# Design review: a minibinder against a Triticinae RNase H domain

A loop histidine, flanked by an asparagine and a leucine, was the landmark of this site on an RNase H type-1 domain-containing protein from Triticinae. Neighboring strands and the target's C-terminal tail completed the surface facing a helical, 69-residue minibinder.

Target sequence: MVNVDAAVFSQSQRMGIGIVIRNHLGVVLAAKRRYVNQEVNPELAEAMAMRCALEFAEEAGFQSIVVASDCETLVTKVKNVAMDRSQIGAITFDIKRGASKFVSCLFTNINRSCNEAAHVLARSSEHDCGSCWFNVVPDVIRTIICNEQSLIE

Starting binder: SARKAREVIRMYLEMDEEKIGDFVRFLANTYTIKEIEEFMEAAKKMKSAHHGAYLLAILEQALIERKAQ

Co-folded model of the target and the binder:
């Protein structure tokens, strides 16, 4: 599962991206944090984050993924087969095209409380610029991941 | 039925995650719309939010494919 979130930093006019990839058993396989020198509206920020998540998952060699976002309107737009001429249409087009590179790529909407790890990682980008993690849990989300894993089974 | 939902959860836990698409197609071809909706309610009640969300994503896609038949 690829959990993705964006954070908008209105005072600095920037945004952050948080991506956490776990297998279906909850083991963290990869994570990415990115600080972006651009402020956009929240929905567009989430779309940019989701595009980044697909690129990261592809580069990391994942072939079948579930992309989870707490932005319901974005998930609905990405799952729509019709052409989207909305404000974010160019980014959702890139997301759909990126999804076609996977053997299977599902999109789902989740509650914000279920996306806490991605949210905290995105928020942390304001103080610690971009990083990638492989087969290790980022320190900033370790407690969240441990708590979530204790509920598996 | 609760028995069918437990069987689907067991299949999910034993799933090859490289074959998510095959599992989606199996669910869409094996169960009725009502049964898939019942499994979605069961997924929402799982203790693990990660398992619940993962299985729910699979069932949502299976429901879409079932309705398209």
């Amino acid at each position: 599962m690829v959990n993705v979130d964006a954070a908008v930093f209105s005072q600095s006019q920037r945004m952050g991206i948080g991506i956490v990839i776990r297998n279906h058993l909850g083991v963290v396989l990869a994570a990415k944090r990115r600080y972006v020198n651009q402020e956009v509206n929240p929905e567009l920020a989430e779309a940019m984050a989701m595009r980044c998540a697909l690129e990261f998952a592809e580069e990391a060699g994942f072939q079948s993924i579930v992309v989870a976002s707490d932005c319901e309107t974005l998930v609905t737009k990405v799952k729509n087969v019709a052409m989207d001429r909305s404000q974010i249409g160019a980014i959702t087009f890139d997301i759909k095209r990126g999804a076609s590179k996977f053997v299977s790529c599902l999109f789902t909407n989740i509650n914000r409380s279920c996306n806490e790890a991605a949210h905290v990682l995105a928020r942390s980008s304001e103080h610690d610029c971009g990083s990638c993690w492989f087969n290790v849990v980022p320190d900033v989300i370790r407690t969240i991941i441990c708590n979530e894993q204790s509920l598996i089974e | 039925s609760a028995r069918k939902a437990r069987e689907v959860i067991r299949m999910y836990l034993e799933m090859d995650e490289e074959k998510i698409g095959d599992f989606v197609r199996f669910l869409a071809n094996t169960y009725t719309i009502k049964e898939i909706e019942e499994f979605m309610e069961a997924a929402k009640k799982m203790k693990s939010a990660h398992h619940g969300a993962y299985l729910l994503a699979i069932l949502e896609q299976a429901l879409i494919e079932r309705k398209a038949q």

All structures and binding outcomes here were predicted by computation, and none came from an assay. Each trial made one or more replacements in the incumbent, the best design up to that point.

## The histidine loop and its surroundings

Trial 1 changed binder leucine 13 to methionine and glutamate 60 to leucine. The Leu13 backbone, in helix 1, had hydrogen-bonded to target His24, and Glu60, in helix 4, to target Thr108. Predicted binding by this variant trailed that of the incumbent. Met13 kept the backbone bond and reached target Leu25, while Leu60 made no lasting contact. Losing a polar partner for the threonine may have mattered, but neither replacement was tested alone.

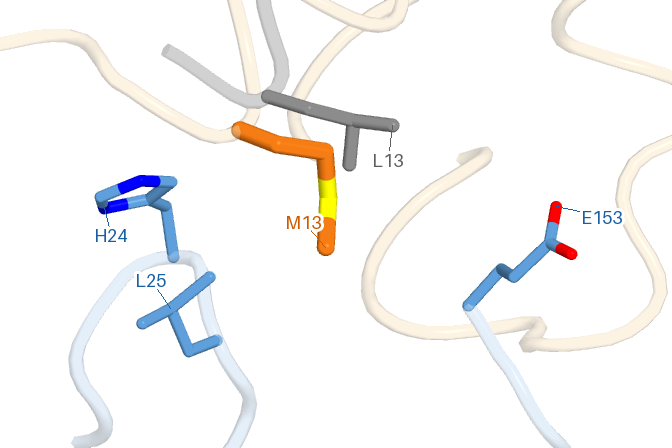
Binder leucine 13 to methionine near target His24, Leu25 and Glu153, with the old side chain gray, the new one orange and target residues blue. Dashes in these pictures mark polar contacts in a single prediction; the text goes by what most predictions agree on, which may be fewer bonds.

Trial 2 changed binder histidine 50 to serine in helix 4. The histidine had rested against target Met1, Arg22, His24 and Gly26 and hydrogen-bonded to the backbone of Asn23 and His24. The replacement made the binder inferior to the incumbent in modelled binding. Ser50 only grazed target Met1, and binder Glu60 lost its bond to target Thr108. Serine was probably too short to span the space the ring had filled.

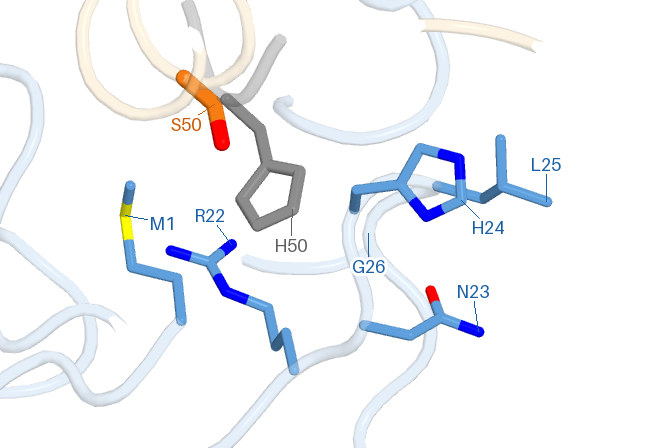
Binder histidine 50 to serine, with target Met1 and Arg22 through Gly26.

Trial 3 changed the adjacent binder histidine 51 to glutamine. His51 had bonded to the backbone of target His24 and lain against Leu25 and Ile152. The replacement was predicted to be strongly favorable for binding, and it was carried forward. Gln51 touched target Leu25 and bonded to its backbone, while binder His50 gained a bond to target Arg22 and stopped packing against His24. A flexible amide may have fitted the loop backbone more readily than a second ring.

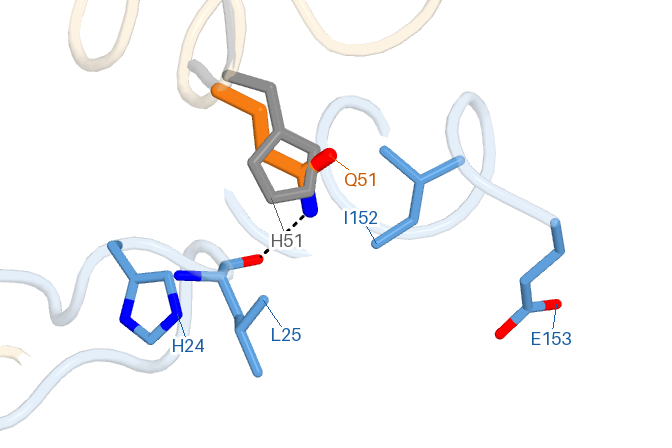
Binder histidine 51 to glutamine, with target His24, Leu25, Ile152 and Glu153.

## The strands and the edges of the site

Trial 4 changed binder isoleucine 20 to tryptophan and serine 48 to tyrosine. Ile20, in helix 2, had sat against target Ser64 and Ile65, and Ser48, in a loop, against target Ile152. Computed binding by this variant fell far behind that of the incumbent. Trp20 extended its contacts to target Val66, Ser104 and Leu106, and Tyr48 lay along target Gln149, Ser150 and Leu151. The broader contact did not explain the loss, although either ring may have been too bulky.

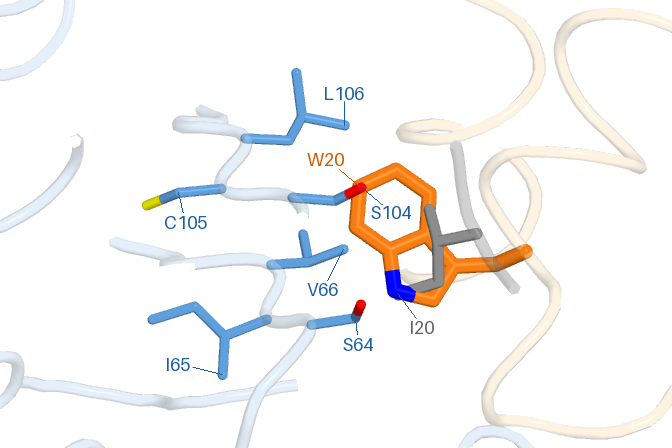
Binder isoleucine 20 to tryptophan, with target Ser64 through Val66 and Ser104 through Leu106.

Trial 5 changed binder glutamate 18 to aspartate, at a loop position whose backbone had bonded to target Ser64. In predicted binding, the replacement left the binder on par with the incumbent, which stayed in place, as it did after every tie. Asp18 only brushed target Gln63 and Ser64, suggesting that the backbone bond was dispensable.

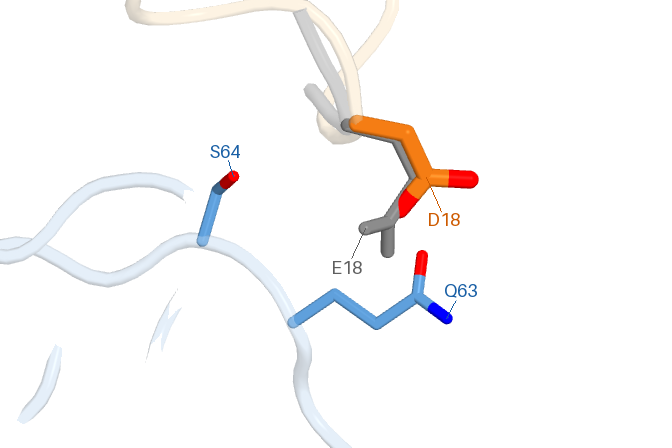
Binder glutamate 18 to aspartate, with target Gln63 and Ser64.

Trial 6 changed the same binder residue, glutamate 18, to lysine, reversing the charge beside target Ser64. This was computed to be neutral for binding. Lys18 kept the backbone bond, an interaction that required no particular side-chain charge.

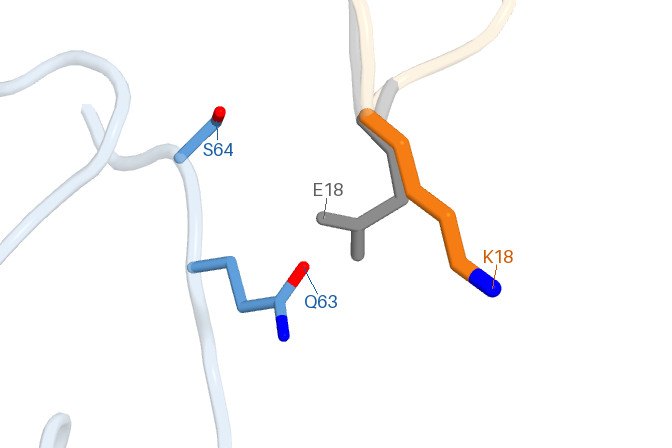
Binder glutamate 18 to lysine, with target Gln63 and Ser64.

Trial 7 changed binder isoleucine 20 to asparagine, putting a polar group where hydrocarbon had met target Ser64 and Ile65. Modelled binding by the variant resembled that of the incumbent. Asn20 hydrogen-bonded to target Ser104, and binder Leu13 lost its backbone bond to target His24. The new bond may have offset the lost contacts.

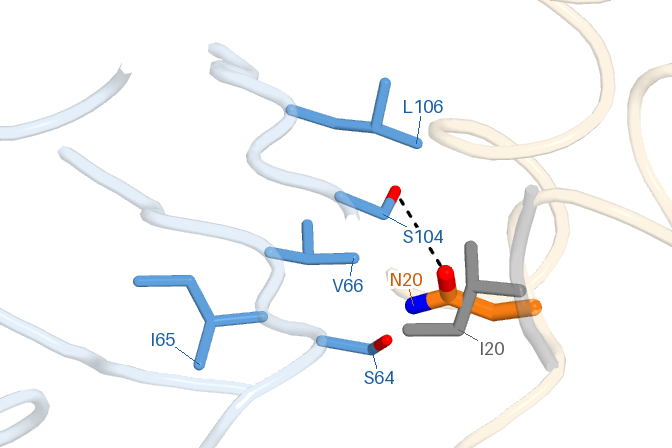
Binder isoleucine 20 to asparagine, with target Ser64, Ile65, Val66, Ser104 and Leu106.

Trial 8 changed binder glutamate 17 to glycine. This loop glutamate had touched target Asn23 and bonded to both the backbone and side chain of His24. The resulting binder was expected to bind about as well as the incumbent. Gly17 scarcely reached the target, and binder Leu13, His50 and Glu60 lost hydrogen bonds. New bonds from binder Glu18 to the backbone of target Gln63 and Ser64 perhaps compensated.

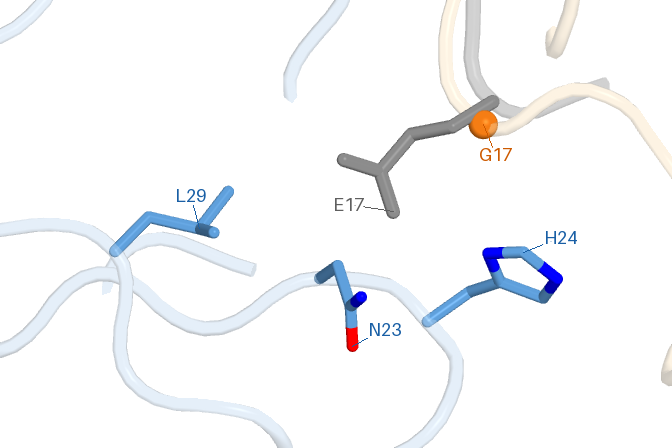
Binder glutamate 17 to glycine, with target Asn23, His24 and Leu29.

Trial 9 changed binder serine 48 to asparagine, where the serine had leaned on target Ile152. The replacement was neutral for predicted binding. Asn48 made only glancing contact with target Leu25, Glu148 and Gln149, so the serine's contact had probably contributed little.

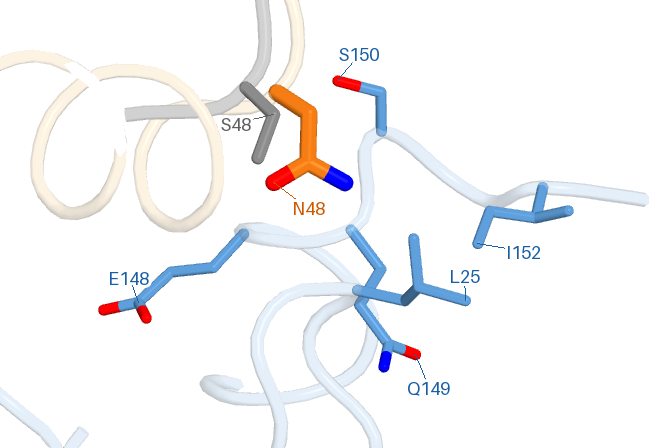
Binder serine 48 to asparagine, with target Leu25, Glu148, Gln149, Ser150 and Ile152.

Trial 10 changed binder glutamate 17 to proline and isoleucine 20 to alanine. The former had engaged target Asn23 and His24, the latter target Ser64 and Ile65. Binding by this variant was predicted to trail that of the incumbent. Pro17 touched target His24 without hydrogen bonding, Ala20 had no stable contact, and binder Glu60 lost its bond to target Thr108. Proline may have constrained the loop or alanine left a gap, but the trial could not separate these effects.

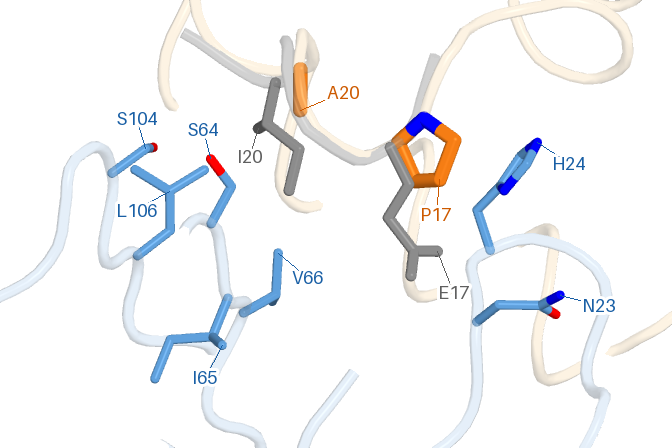
Binder glutamate 17 to proline and isoleucine 20 to alanine, with target residues including Asn23, His24, Ser64 and Ile65.

Trial 11 changed binder glutamate 18 to glutamine, removing the charge from the residue whose backbone bonded to target Ser64. In computed binding, this put the binder level with the incumbent. The backbone bond persisted. With acidic, basic and neutral residues faring alike, the side chain here appeared to matter little.

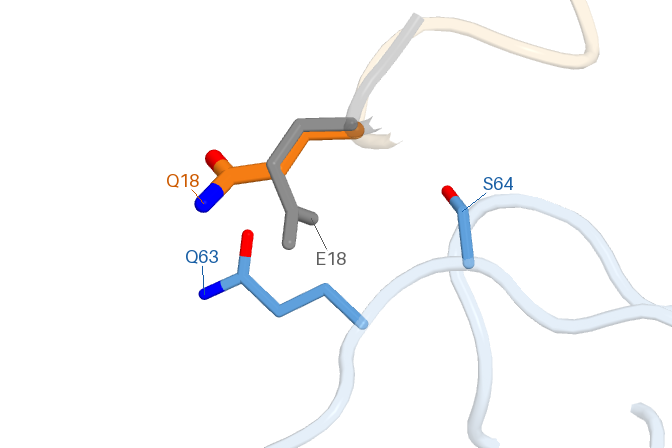
Binder glutamate 18 to glutamine, with target Gln63 and Ser64.

## Where the histidine loop meets the strands

Trial 12 changed binder histidine 50 to tyrosine. In the incumbent, His50 had contacted target Met1, Arg22 and Gly26, bonding to Arg22 and the Asn23 backbone. The replacement was favorable for modelled binding and joined Gln51 in the new incumbent. Tyr50 bonded to the backbone of target Met1, Arg22 and Asn23, kept the earlier packing and added His24 and Leu25. A longer ring with a polar tip plausibly filled this space better, consistent with the loss seen for serine.

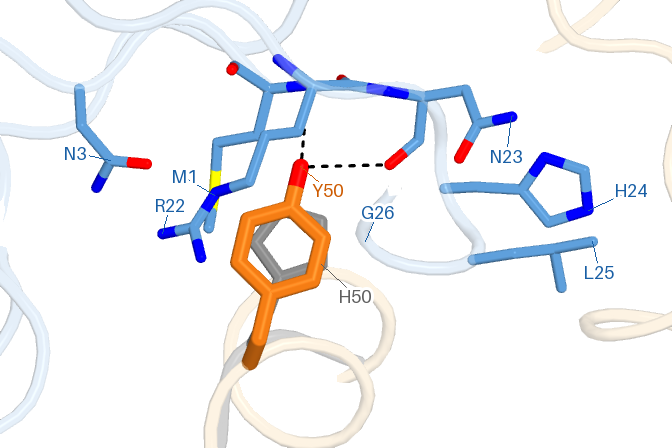
Binder histidine 50 to tyrosine, with target Met1, Asn3 and Arg22 through Gly26.

Trial 13 changed binder valine 24 to tyrosine in helix 2, where the valine had only skimmed target Leu106. Predicted binding by the variant resembled that of the incumbent. Tyr24 hardly reached target Ser104, while contacts around target Asn23 and His24 were both gained and lost. The position was probably too peripheral for a ring to help.

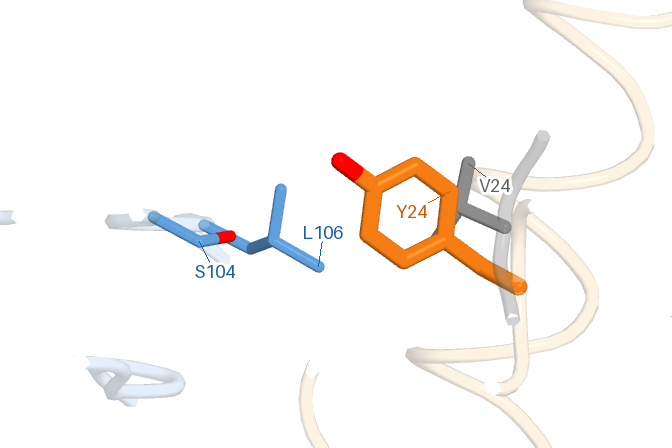
Binder valine 24 to tyrosine, with target Ser104 and Leu106.

Trial 14 changed binder glutamate 17 to methionine. The glutamate had lain against target Asn23 and His24 and hydrogen-bonded to the latter. The replacement left the binder on par with the incumbent in expected binding. Met17 settled against target Asn23, Leu29 and Phe62, and the bond from binder Glu60 to target Thr108 disappeared. Nonpolar packing may have stood in for the lost hydrogen bonds.

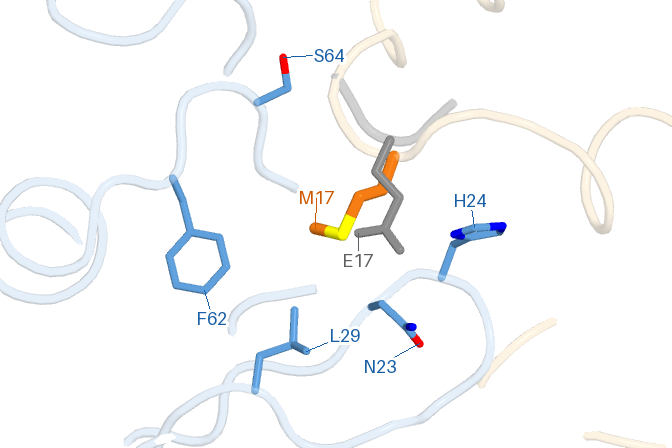
Binder glutamate 17 to methionine, with target Asn23, His24, Leu29, Phe62 and Ser64.

Trial 15 changed binder tyrosine 12 to phenylalanine, in helix 1, and glutamate 17 to aspartate. Both old residues had touched and hydrogen-bonded to target His24, and Glu17 had also met target Asn23. The pair was predicted to be favorable for binding, and both entered the incumbent. Phe12 stayed against the histidine without hydrogen bonds, while Asp17 preserved the glutamate's contacts.

Elsewhere, binder Leu13, Ile20 and Lys47 gained contact with target Glu153, Leu106 and Leu151, respectively, and binder Tyr50 and Gln51 let go of target Leu25. The smaller side chains may have allowed the binder to reseat, but neither could be credited alone.

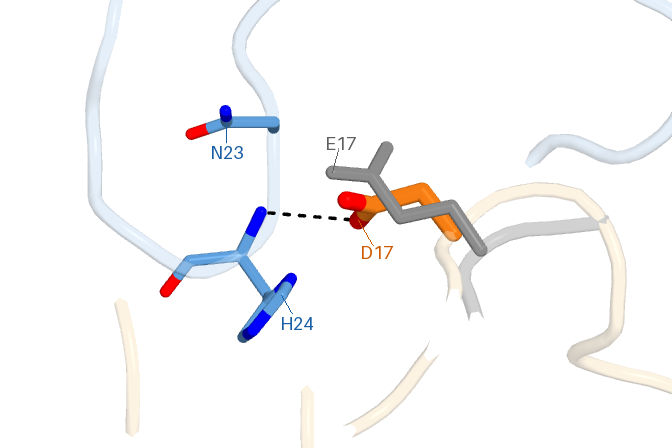
Binder glutamate 17 to aspartate, with target Asn23 and His24.

Trial 16 changed binder phenylalanine 12 to leucine and isoleucine 58 to threonine. Phe12 had pressed against target His24, whereas Ile58, in helix 4, had only grazed target Leu106. Modelled binding by the variant trailed that of the incumbent by a wide margin. Thr58 remained marginal, and Leu12 scarcely met the target histidine, which also lost packing from binder Met15 and a hydrogen bond from binder Gln51. This pointed toward the missing ring, although threonine could also have weakened the binder's fold.

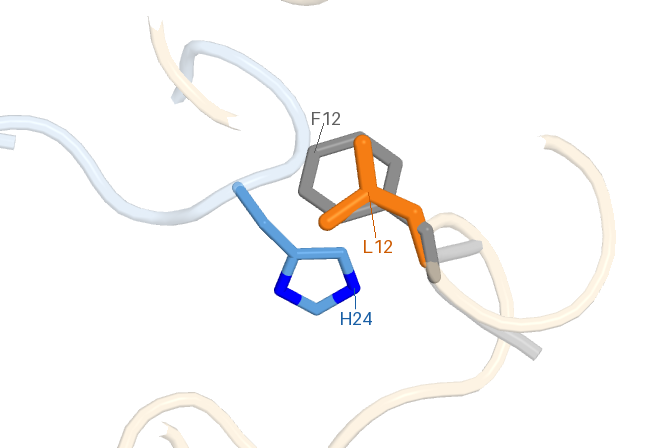
Binder phenylalanine 12 to leucine, with target His24.

Trial 17 changed binder tyrosine 54 to asparagine in helix 4. The tyrosine had spanned target Met1, Asn23, His24 and Val66. The replacement was computed to be strongly unfavorable for binding. Asn54 retained only target Met1 and His24. The packing gained in trial 15 vanished, while the contacts with target Leu25 returned. A small polar side chain probably could not bridge loop and strand as the ring had.

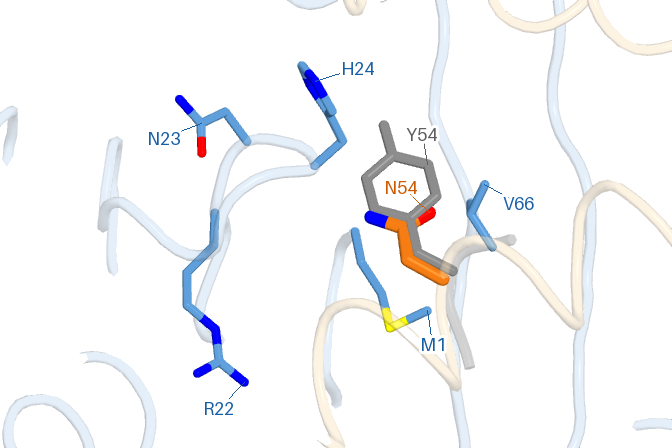
Binder tyrosine 54 to asparagine, with target Met1, Arg22, Asn23, His24 and Val66.

## The whole interface

The best design carried tyrosine 12 to phenylalanine, glutamate 17 to aspartate, histidine 50 to tyrosine and histidine 51 to glutamine. Its predicted binding far surpassed that of the starting binder, and its interface was modelled with confidence.

Final binder: SARKAREVIRMFLEMDDEKIGDFVRFLANTYTIKEIEEFMEAAKKMKSAYQGAYLLAILEQALIERKAQ

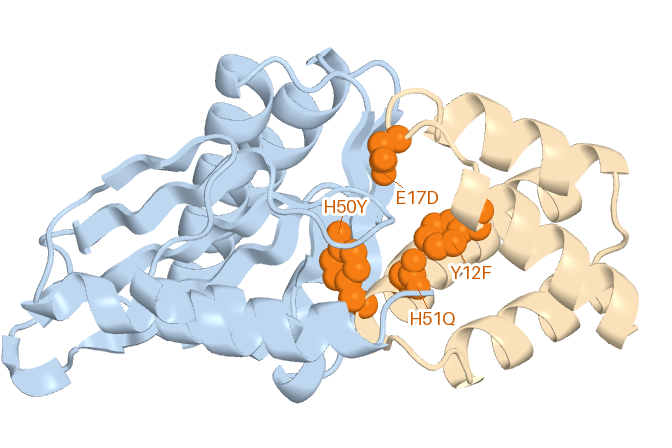
The final complex, with the target pale blue, the binder pale orange and side chains that differ from the start as orange spheres.

The predictions favored a binder that surrounded target His24 and hydrogen-bonded to the nearby backbone. The clearest evidence lay in binder helix 4: a large ring with a polar tip at position 50, glutamine rather than histidine at 51, and a tyrosine reaching target Val66 at 54. Binder Phe12 and Asp17 were favored as a pair.

The periphery was more permissive. Binder position 18 accepted either charge or none, 17 tolerated glycine and methionine, 20 and 48 each tolerated asparagine, and 24 accepted tyrosine. The predictions argued against small polar residues at binder positions 50 and 54. They also disfavored Met13 with Leu60, Trp20 with Tyr48, Pro17 with Ala20, and Leu12 with Thr58, each judged only in combination. Overall, they favored aromatic packing around the target's histidine loop over added bulk at the edges.